User: The target is a LAGLIDADG homing endonuclease domain-containing protein from Candidatus Magasanikbacteria, possibly just one domain of it: MVSCETKKSNLELSDEFVAGVISVCGTFFHTSTARTEQFGFQIKLPSENEVLLSKIRDAIGLKNRIHLVSSAKTRYVILTVRSRSDLKSKIIPFIDDRICGHKLKSYLNWKRLLIKSSAQHTI

The starting design is a 64-residue minibinder: GIRRILRSFREFFPADQLRRFQRRFYRRERRVLRVRSPRRRERRLRRLERRAIDVLIRAMAYAN

In silico complex, binder last:
């Protein structure tokens, strides 16, 4: 039998595949007070998907660290983005016309607030 | 304030964990509100809010 090394694990993911994962597993969060405002994006996957999450990070063009965390019996890998620059220049352009499913409404509201907040700061 | 921040993160945590965050941060907020100088008090409230947000974002990574 000829031994075959699979090369599929090294292939880049399609943008539509990555957007599908984000549409189900991504979280867009926002908080605002008179003193403080924070926007963010997080994607959390079971830890078996560390390579997958790494490829998702690369596809979006991010360099954020991926963290391994444990919760009760479950281990997760986490990518968190809090930089307004990265949210506006990398997250939004990547997901905007690709997001679908139950998170679409929350994404659109989150995007609207982020753009409004940035316009008030002339950036 | 702290109450608005906790509302923004409510959907990410079980009620018992959210109550523990509430007790922790409200206690700290009450201490800060006793600061007499309005400028120092405002600065410390801003710092408390930033710390609360950082704690909550970090805790989201551990929540199911």
């Amino acid at each position: 039998m000829v031994s075959c090394e699979t090369k599929k694990s090294n292939l880049e993911l399609s943008d539509e595949f990555v957007a599908g994962v984000i549409s189900v597993c991504g979280t867009f969060f926002h908080t605002s007070t008179a003193r403080t405002e924070q926007f963010g994006f997080q994607i959390k996957l079971p830890s078996e998907n560390e390579v997958l999450l790494s490829k998702i990070r690369d596809a979006i063009g991010l360099k954020n660290r991926i963290h391994l965390v444990s919760s009760a019996k479950t281990r997760y890998v986490i990518l968190t983005v809090r930089s307004r620059s990265d949210l506006k220049s990398k997250i939004i352009p990547f997901i905007d016309d690709r997001i679908c499913g139950h998170k679409l409404k929350s994404y659109l509201n989150w995007k609207r607030l982020l753009i409004k907040s940035s316009a008030q700061h002339t950036i | 304030g702290i109450r608005r921040i906790l509302r923004s993160f409510r959907e990410f945590f079980p009620a018992d964990q959210l109550r523990r965050f509430q007790r922790r941060f409200y206690r700290r907020e009450r201490r800060v509100l006793r600061v007499r100088s309005p400028r120092r008090r405002e600065r410390r409230l801003r710092r408390l809010e930033r710390r609360a947000i950082d704690v909550l974002i970090r805790a989201m990574a551990y929540a199911n």

Where does it sit?

Expert: On the target's strands and adjoining loops. Binder helix 1 lies along target Thr27, Phe29, Thr31 and Thr33. Helix 3 runs from target Arg35 past Arg82 to Val69, and the tail reaches target Lys44 and Tyr76. All structures and binding changes here are computed, with no measurement to confirm them.

User: Call the best design so far the parent. Binder Glu49 hydrogen-bonds to target Thr33 and Thr36 and forms a salt bridge with Arg35. Can I order Glu49→Asp without losing binding?

Expert: No, predicted binding drops sharply, and the design has no reliable placement. Aspartate keeps the charge but is a carbon shorter, so reach probably matters.

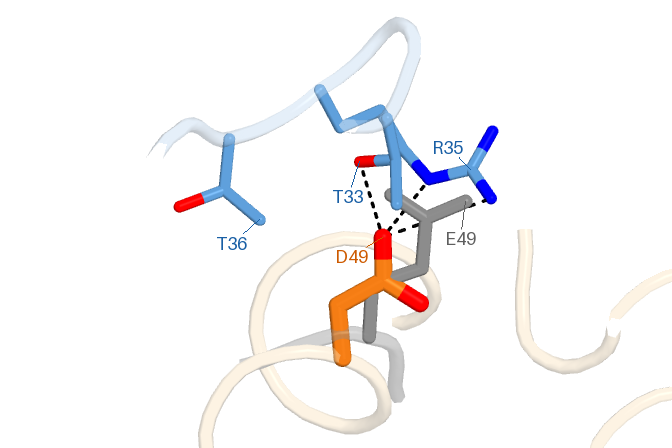
Glu49→Asp near target Thr33, Arg35 and Thr36, with the old side chain gray, the new one orange and target residues blue. In every panel, a dashed line is a polar contact in that particular model; the description keeps to bonds found in a majority of the models.

User: Binder Glu42 also forms a salt bridge with target Arg35. What does Glu42→Lys do to the strength of the complex?

Expert: It is predicted to weaken it greatly. Lysine only grazes Arg35, and trading attraction for a like charge is the likely cost.

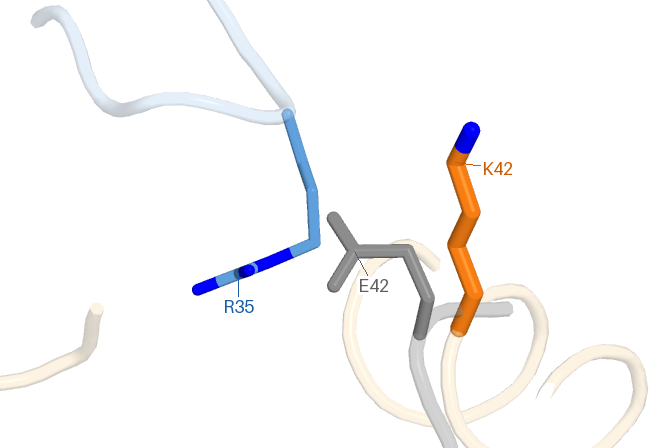
Glu42→Lys beside target Arg35.

User: Phe13, in a binder loop, has no lasting target contact. Would Phe13→Leu bind better or worse than the parent?

Expert: Better, by prediction, so Leu13 is carried forward. Leucine makes no consistent contact either, leaving the gain unexplained.

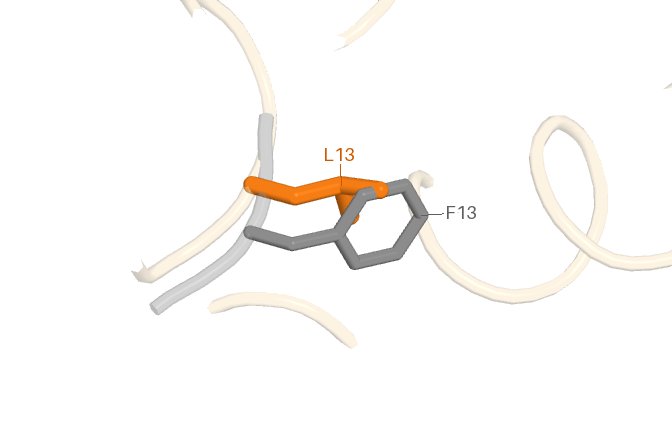
Phe13→Leu, with no target residue near enough to draw.

User: Binder Phe12, in helix 1, rests against target Thr27 and Phe29. True or false: Phe12→Pro binds less tightly than the parent.

Expert: True, far less tightly in the model, with no dependable pose. Proline removes the aromatic surface and may also distort the helix.

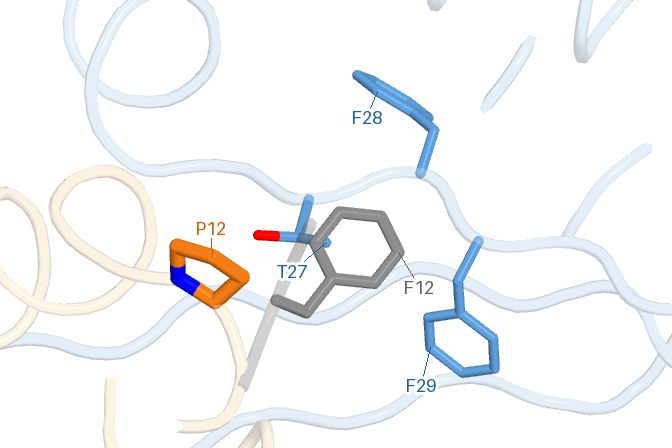
Phe12→Pro laid onto the parent's pose, near target Thr27, Phe28 and Phe29.

User: Does Glu49→Leu, replacing the polar partner of target Thr33, Arg35 and Thr36, reduce the binder's hold?

Expert: Yes, the predicted hold is much reduced, and the placement is uncertain. Leucine's side chain can form neither hydrogen bonds nor a salt bridge, which probably matters here.

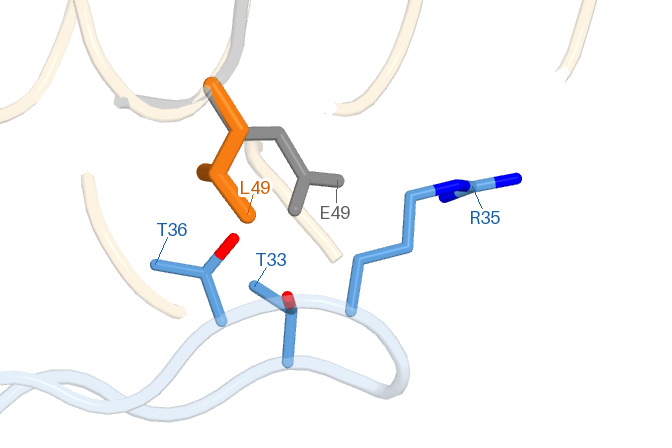
Glu49→Leu laid onto the parent's pose, near target Thr33, Arg35 and Thr36.

User: Binder Phe9, in helix 1, lies against target Phe29 and Thr31. Can I order Phe9→Leu without losing binding?

Expert: No, binding is expected to fall steeply, and no clear pose emerges. Leucine is still hydrophobic, so the ring's size or flat shape seems important.

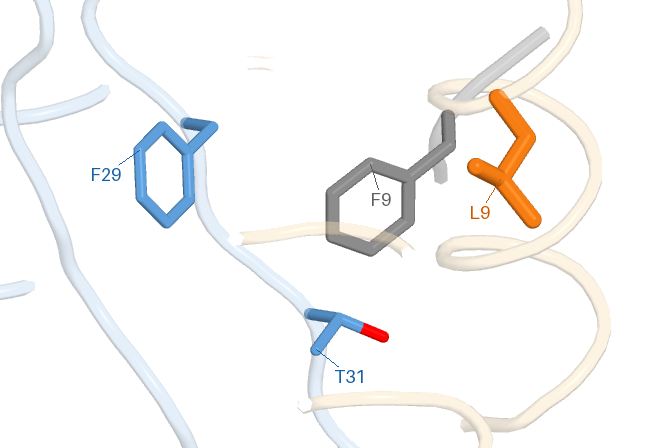
Phe9→Leu laid onto the parent's pose, near target Phe29 and Thr31.

User: In helix 3, binder Arg46 grazes target Arg35 and Thr36, while binder Tyr62 touches target Val69 and Ser70 and makes a backbone hydrogen bond to Ser71. What does Arg46→Ser + Tyr62→Gln do to the complex?

Expert: It weakens it greatly in the prediction, leaving the pose unresolved. Lost aromatic packing could contribute, but neither swap can be blamed separately.

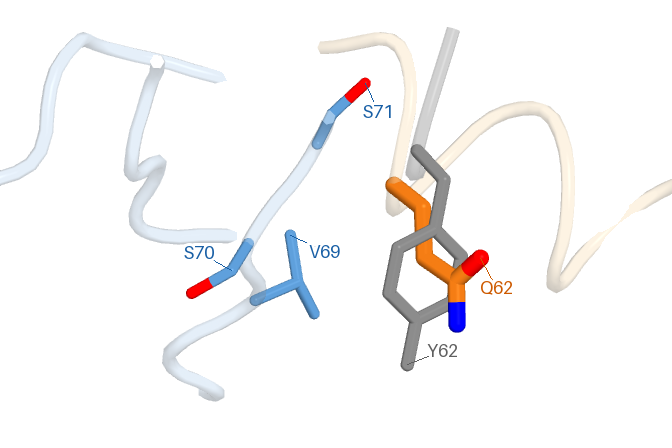
Tyr62→Gln laid onto the parent's pose, near target Val69, Ser70 and Ser71.

User: Would Arg46→Tyr, at that same glancing contact with target Arg35 and Thr36, bind better or worse than the parent?

Expert: Better, as computed, and Tyr46 joins Leu13 in the parent. Tyrosine packs against both residues. Binder Arg50 also gains hydrogen bonds to target Thr36 and Gln38, although it comes near the like charge of target Arg82. The ring plausibly gives this edge of the target a broader surface to lean on.

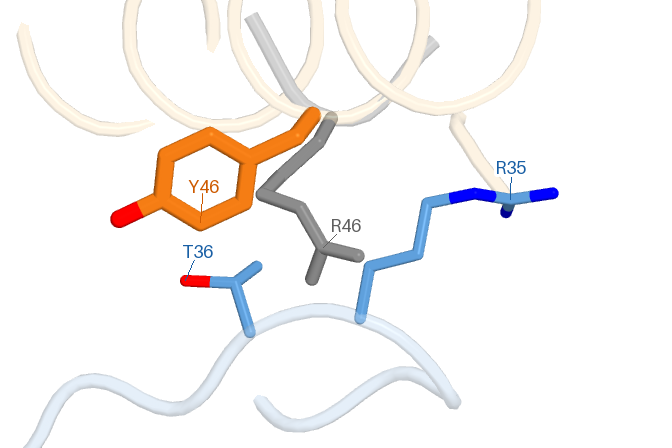
Arg46→Tyr beside target Arg35 and Thr36.

User: Binder Asp54, in helix 3, forms a salt bridge with target Arg82, and the tail's Asn64 hydrogen-bonds to target Ser71 and Tyr76. True or false: Asp54→Asn + Asn64→Asp binds less tightly.

Expert: False; it is predicted to bind more tightly, and both swaps enter the parent. Asn54 hydrogen-bonds to Arg82 in place of the salt bridge, and Asp64 keeps the tail's partners. A carboxylate may accept their hydrogen bonds more strongly, but the credit cannot be divided.

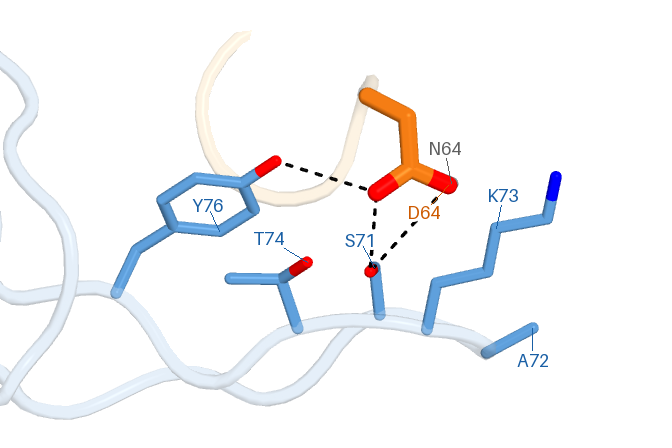
Asn64→Asp near target Ser71, Lys73 and Tyr76.

User: Binder Arg4, in helix 1, hydrogen-bonds to the backbone of target Ser32. Does Arg4→Tyr reduce the hold?

Expert: Yes, the modelled hold is reduced. Tyrosine only brushes target Thr31, Ser32 and Thr33, apparently too little to replace that bond.

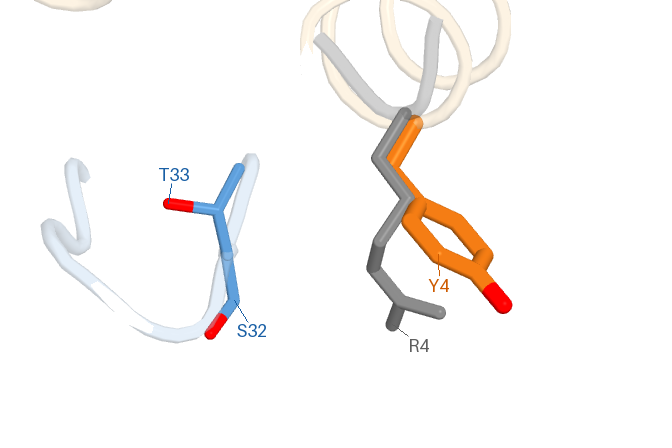
Arg4→Tyr beside target Ser32 and Thr33.

User: Binder Ile53, in helix 3, sits against target Thr31 and Gln38. Can I order Ile53→Thr without losing binding?

Expert: No, a large drop is predicted. Threonine keeps only Gln38. Binder Ser8 shifts its hydrogen bond from target Thr31 to the His30 backbone, binder Phe9 leaves target Phe29, and target Thr36 bonds to binder Glu49 instead of Arg50. The smaller, polar side chain probably supports this packing poorly.

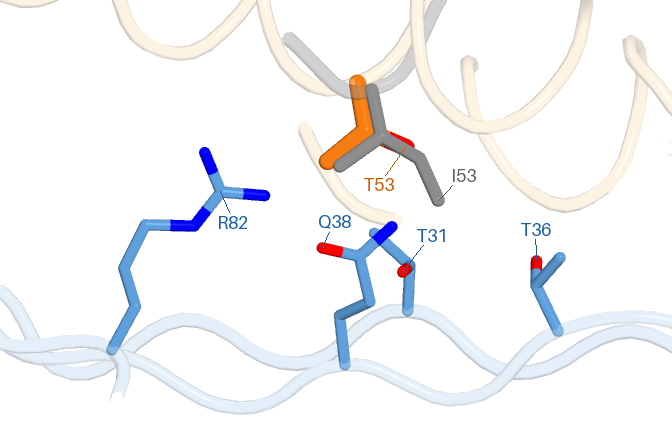
Ile53→Thr near target Thr31, Thr36, Gln38 and Arg82.

User: In the parent, binder Glu49 bonds to target Thr33 and pairs with Arg35. What does Glu49→His do to the complex?

Expert: It is computed to weaken it severely, with no trustworthy pose. Histidine lacks the negative charge and is likely a poor partner for Arg35.

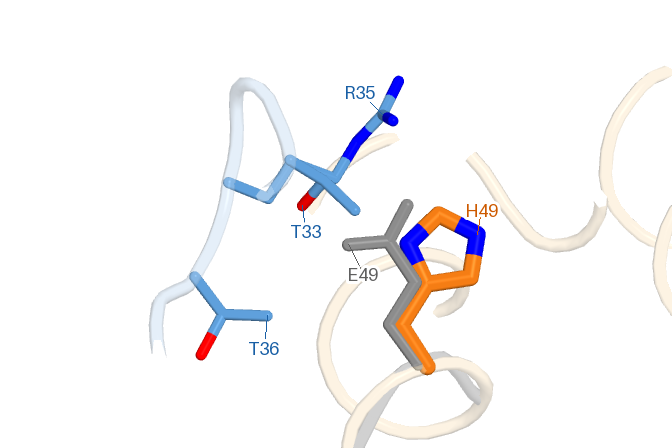
Glu49→His laid onto the parent's pose, near target Thr33, Arg35 and Thr36.

User: Binder Ala61 touches target Ile78 and makes a backbone hydrogen bond to Lys44; binder Asp64 bonds to target Ser71 and Tyr76. Would Ala61→Arg + Asp64→Ala bind better or worse?

Expert: Far worse, by prediction, and its position is unclear. Arginine may crowd the site and alanine cannot make side-chain hydrogen bonds, so either or both could be responsible.

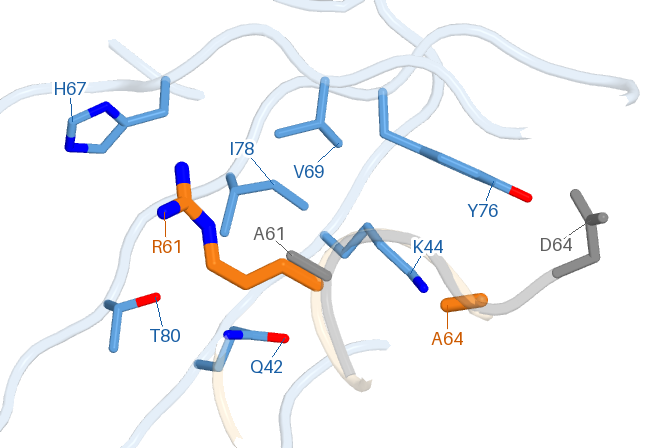
Ala61→Arg + Asp64→Ala laid onto the parent's pose, near target Lys44, Val69, Tyr76 and Ile78.

User: Binder Phe9 contacts target Phe29 and Thr31, and binder Ile53 contacts target Thr31 and Gln38. True or false: Phe9→Arg + Ile53→Trp binds less tightly.

Expert: True, much less tightly in the model, without a convincing pose. Charge and extra bulk may both be hard to accommodate around Thr31, though their effects are not separated.

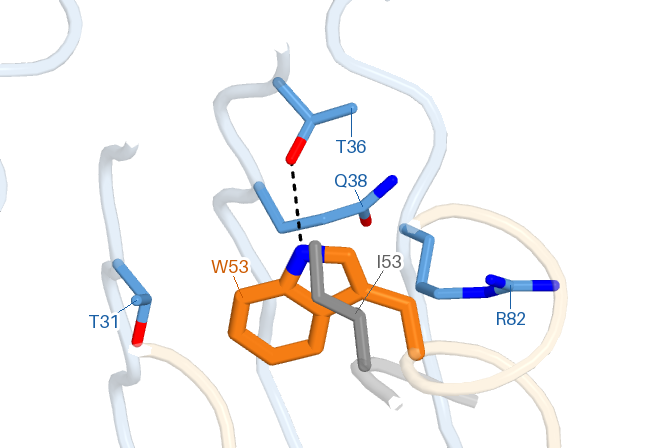
Ile53→Trp near target Thr31, Thr36, Gln38 and Arg82.

User: Binder Leu45, in helix 3, leans on target Arg35. Does Leu45→Met reduce the hold?

Expert: Yes, the predicted hold is greatly reduced. Methionine still meets Arg35, but binder Arg50 and Met60 lose their packing against target Thr36 and Thr27, respectively. The local contact does not explain so large a loss.

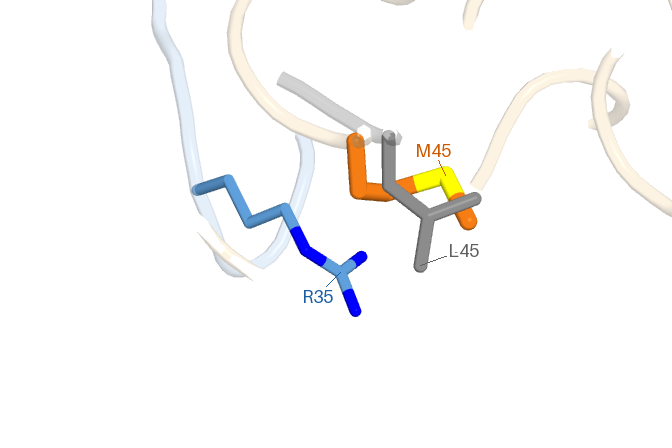
Leu45→Met beside target Arg35.

User: Binder Asp64 hydrogen-bonds to target Ser71 and Tyr76. Can I order Asp64→Gly without losing binding?

Expert: No, binding is expected to drop heavily. Glycine makes no lasting contact, and binder Arg50 loses its bonds to target Thr36 and Gln38. Freeing the tail may loosen helix 3 as well.

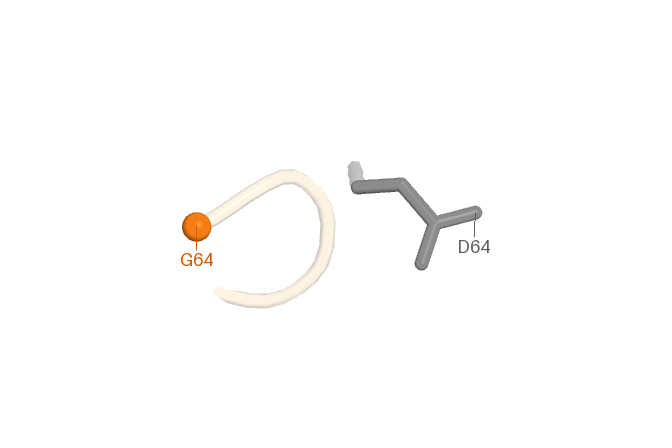
Asp64→Gly with the parent laid onto the new pose and no target residue near enough to draw.

User: Binder Ile5, in helix 1, rests on target Thr33. What does Ile5→Glu do to the complex?

Expert: It weakens it greatly, as modelled. Glutamate instead touches and hydrogen-bonds to target Ser32. Binder Glu49 and Ile53 gain contacts, but binder Ser8 loses target Thr31 and binder Phe9 loses target Phe29. A charge here seems to displace helix 1.

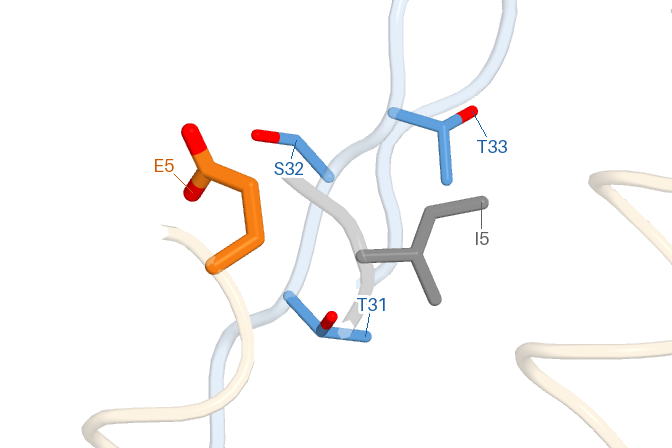
Ile5→Glu with the parent laid onto the new pose, near target Thr31, Ser32 and Thr33.

User: Binder Ile57, in helix 3, nestles against target Phe29 and Arg82. Would Ile57→Leu bind better or worse?

Expert: Much worse, in the prediction. Leucine keeps both partners, yet binder Phe9 loses target Thr31 and binder Arg50 loses target Thr36. The different branching may alter how the helices sit.

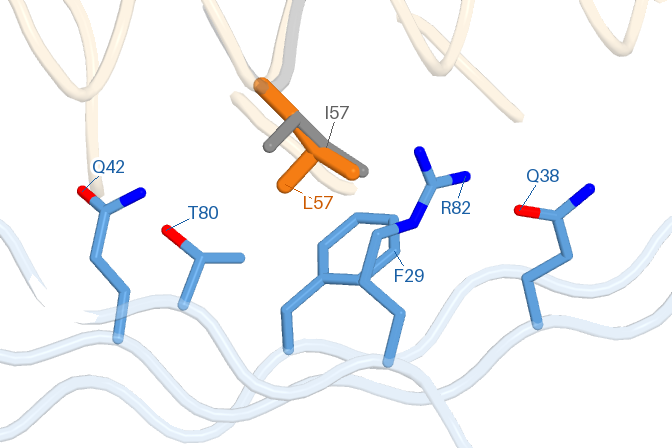
Ile57→Leu near target Phe29, Gln38 and Arg82.

User: Binder Glu49 still engages target Thr33 and Arg35. True or false: Glu49→Asp, made in the current parent, binds less tightly.

Expert: True, predicted binding is again far weaker. This time aspartate retains the hydrogen bond and salt bridge but not the packing, and binder Arg50 loses its bonds to target Thr36 and Gln38. This suggests that glutamate's length matters along with its charge.

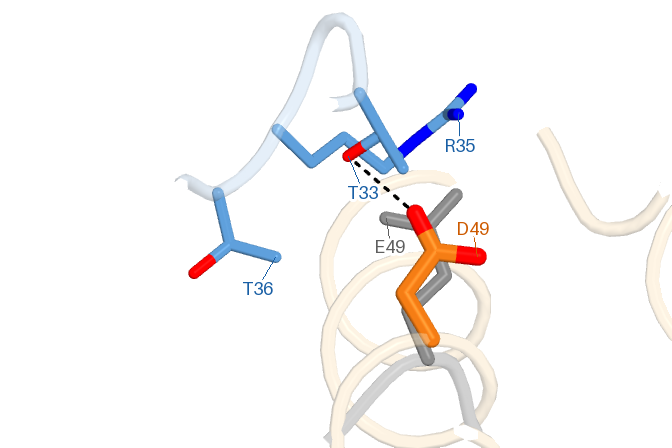
Glu49→Asp near target Thr33, Arg35 and Thr36.

User: Which design comes out best overall?

Expert: The one carrying Phe13→Leu + Arg46→Tyr + Asp54→Asn + Asn64→Asp. It is predicted to bind far better than the start, with a confidently modelled interface: GIRRILRSFREFLPADQLRRFQRRFYRRERRVLRVRSPRRRERRLYRLERRAINVLIRAMAYAD

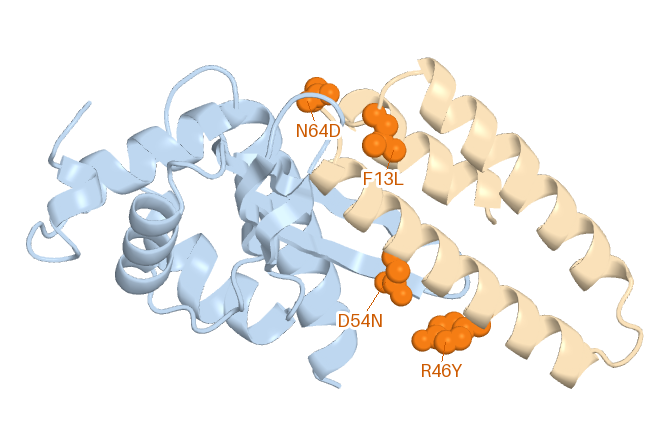
The whole final complex, with the target pale blue, the binder pale orange and side chains that differ from the start as orange spheres.

User: What does this target want from a binder?

Expert: The predictions favor closely fitted hydrophobic side chains over the target strand from Thr27 to Thr33: phenylalanine at binder positions 9 and 12, and isoleucine at 5, 53 and 57. Around target Arg35, they favor acidic Glu42 and Glu49 on the binder, with Leu45 and Tyr46 for packing.

They also favor hydrogen bonds from binder Arg4 to target Ser32 and from binder Asp64 to target Ser71 and Tyr76. Binder Asn54 is supported only together with Asp64, and Leu13 helps without an evident contact. Binder Arg50's bonds to target Thr36 and Gln38 look worth preserving, though that evidence is indirect.

They argue against a positive charge at binder position 42, a shorter or uncharged residue at 49, proline at 12, polar replacements at 5 and 53, and stripping the side chain from 64. Even mild-looking swaps at 9, 45 and 57 carry large predicted costs, so shape appears to matter as well as hydrophobicity.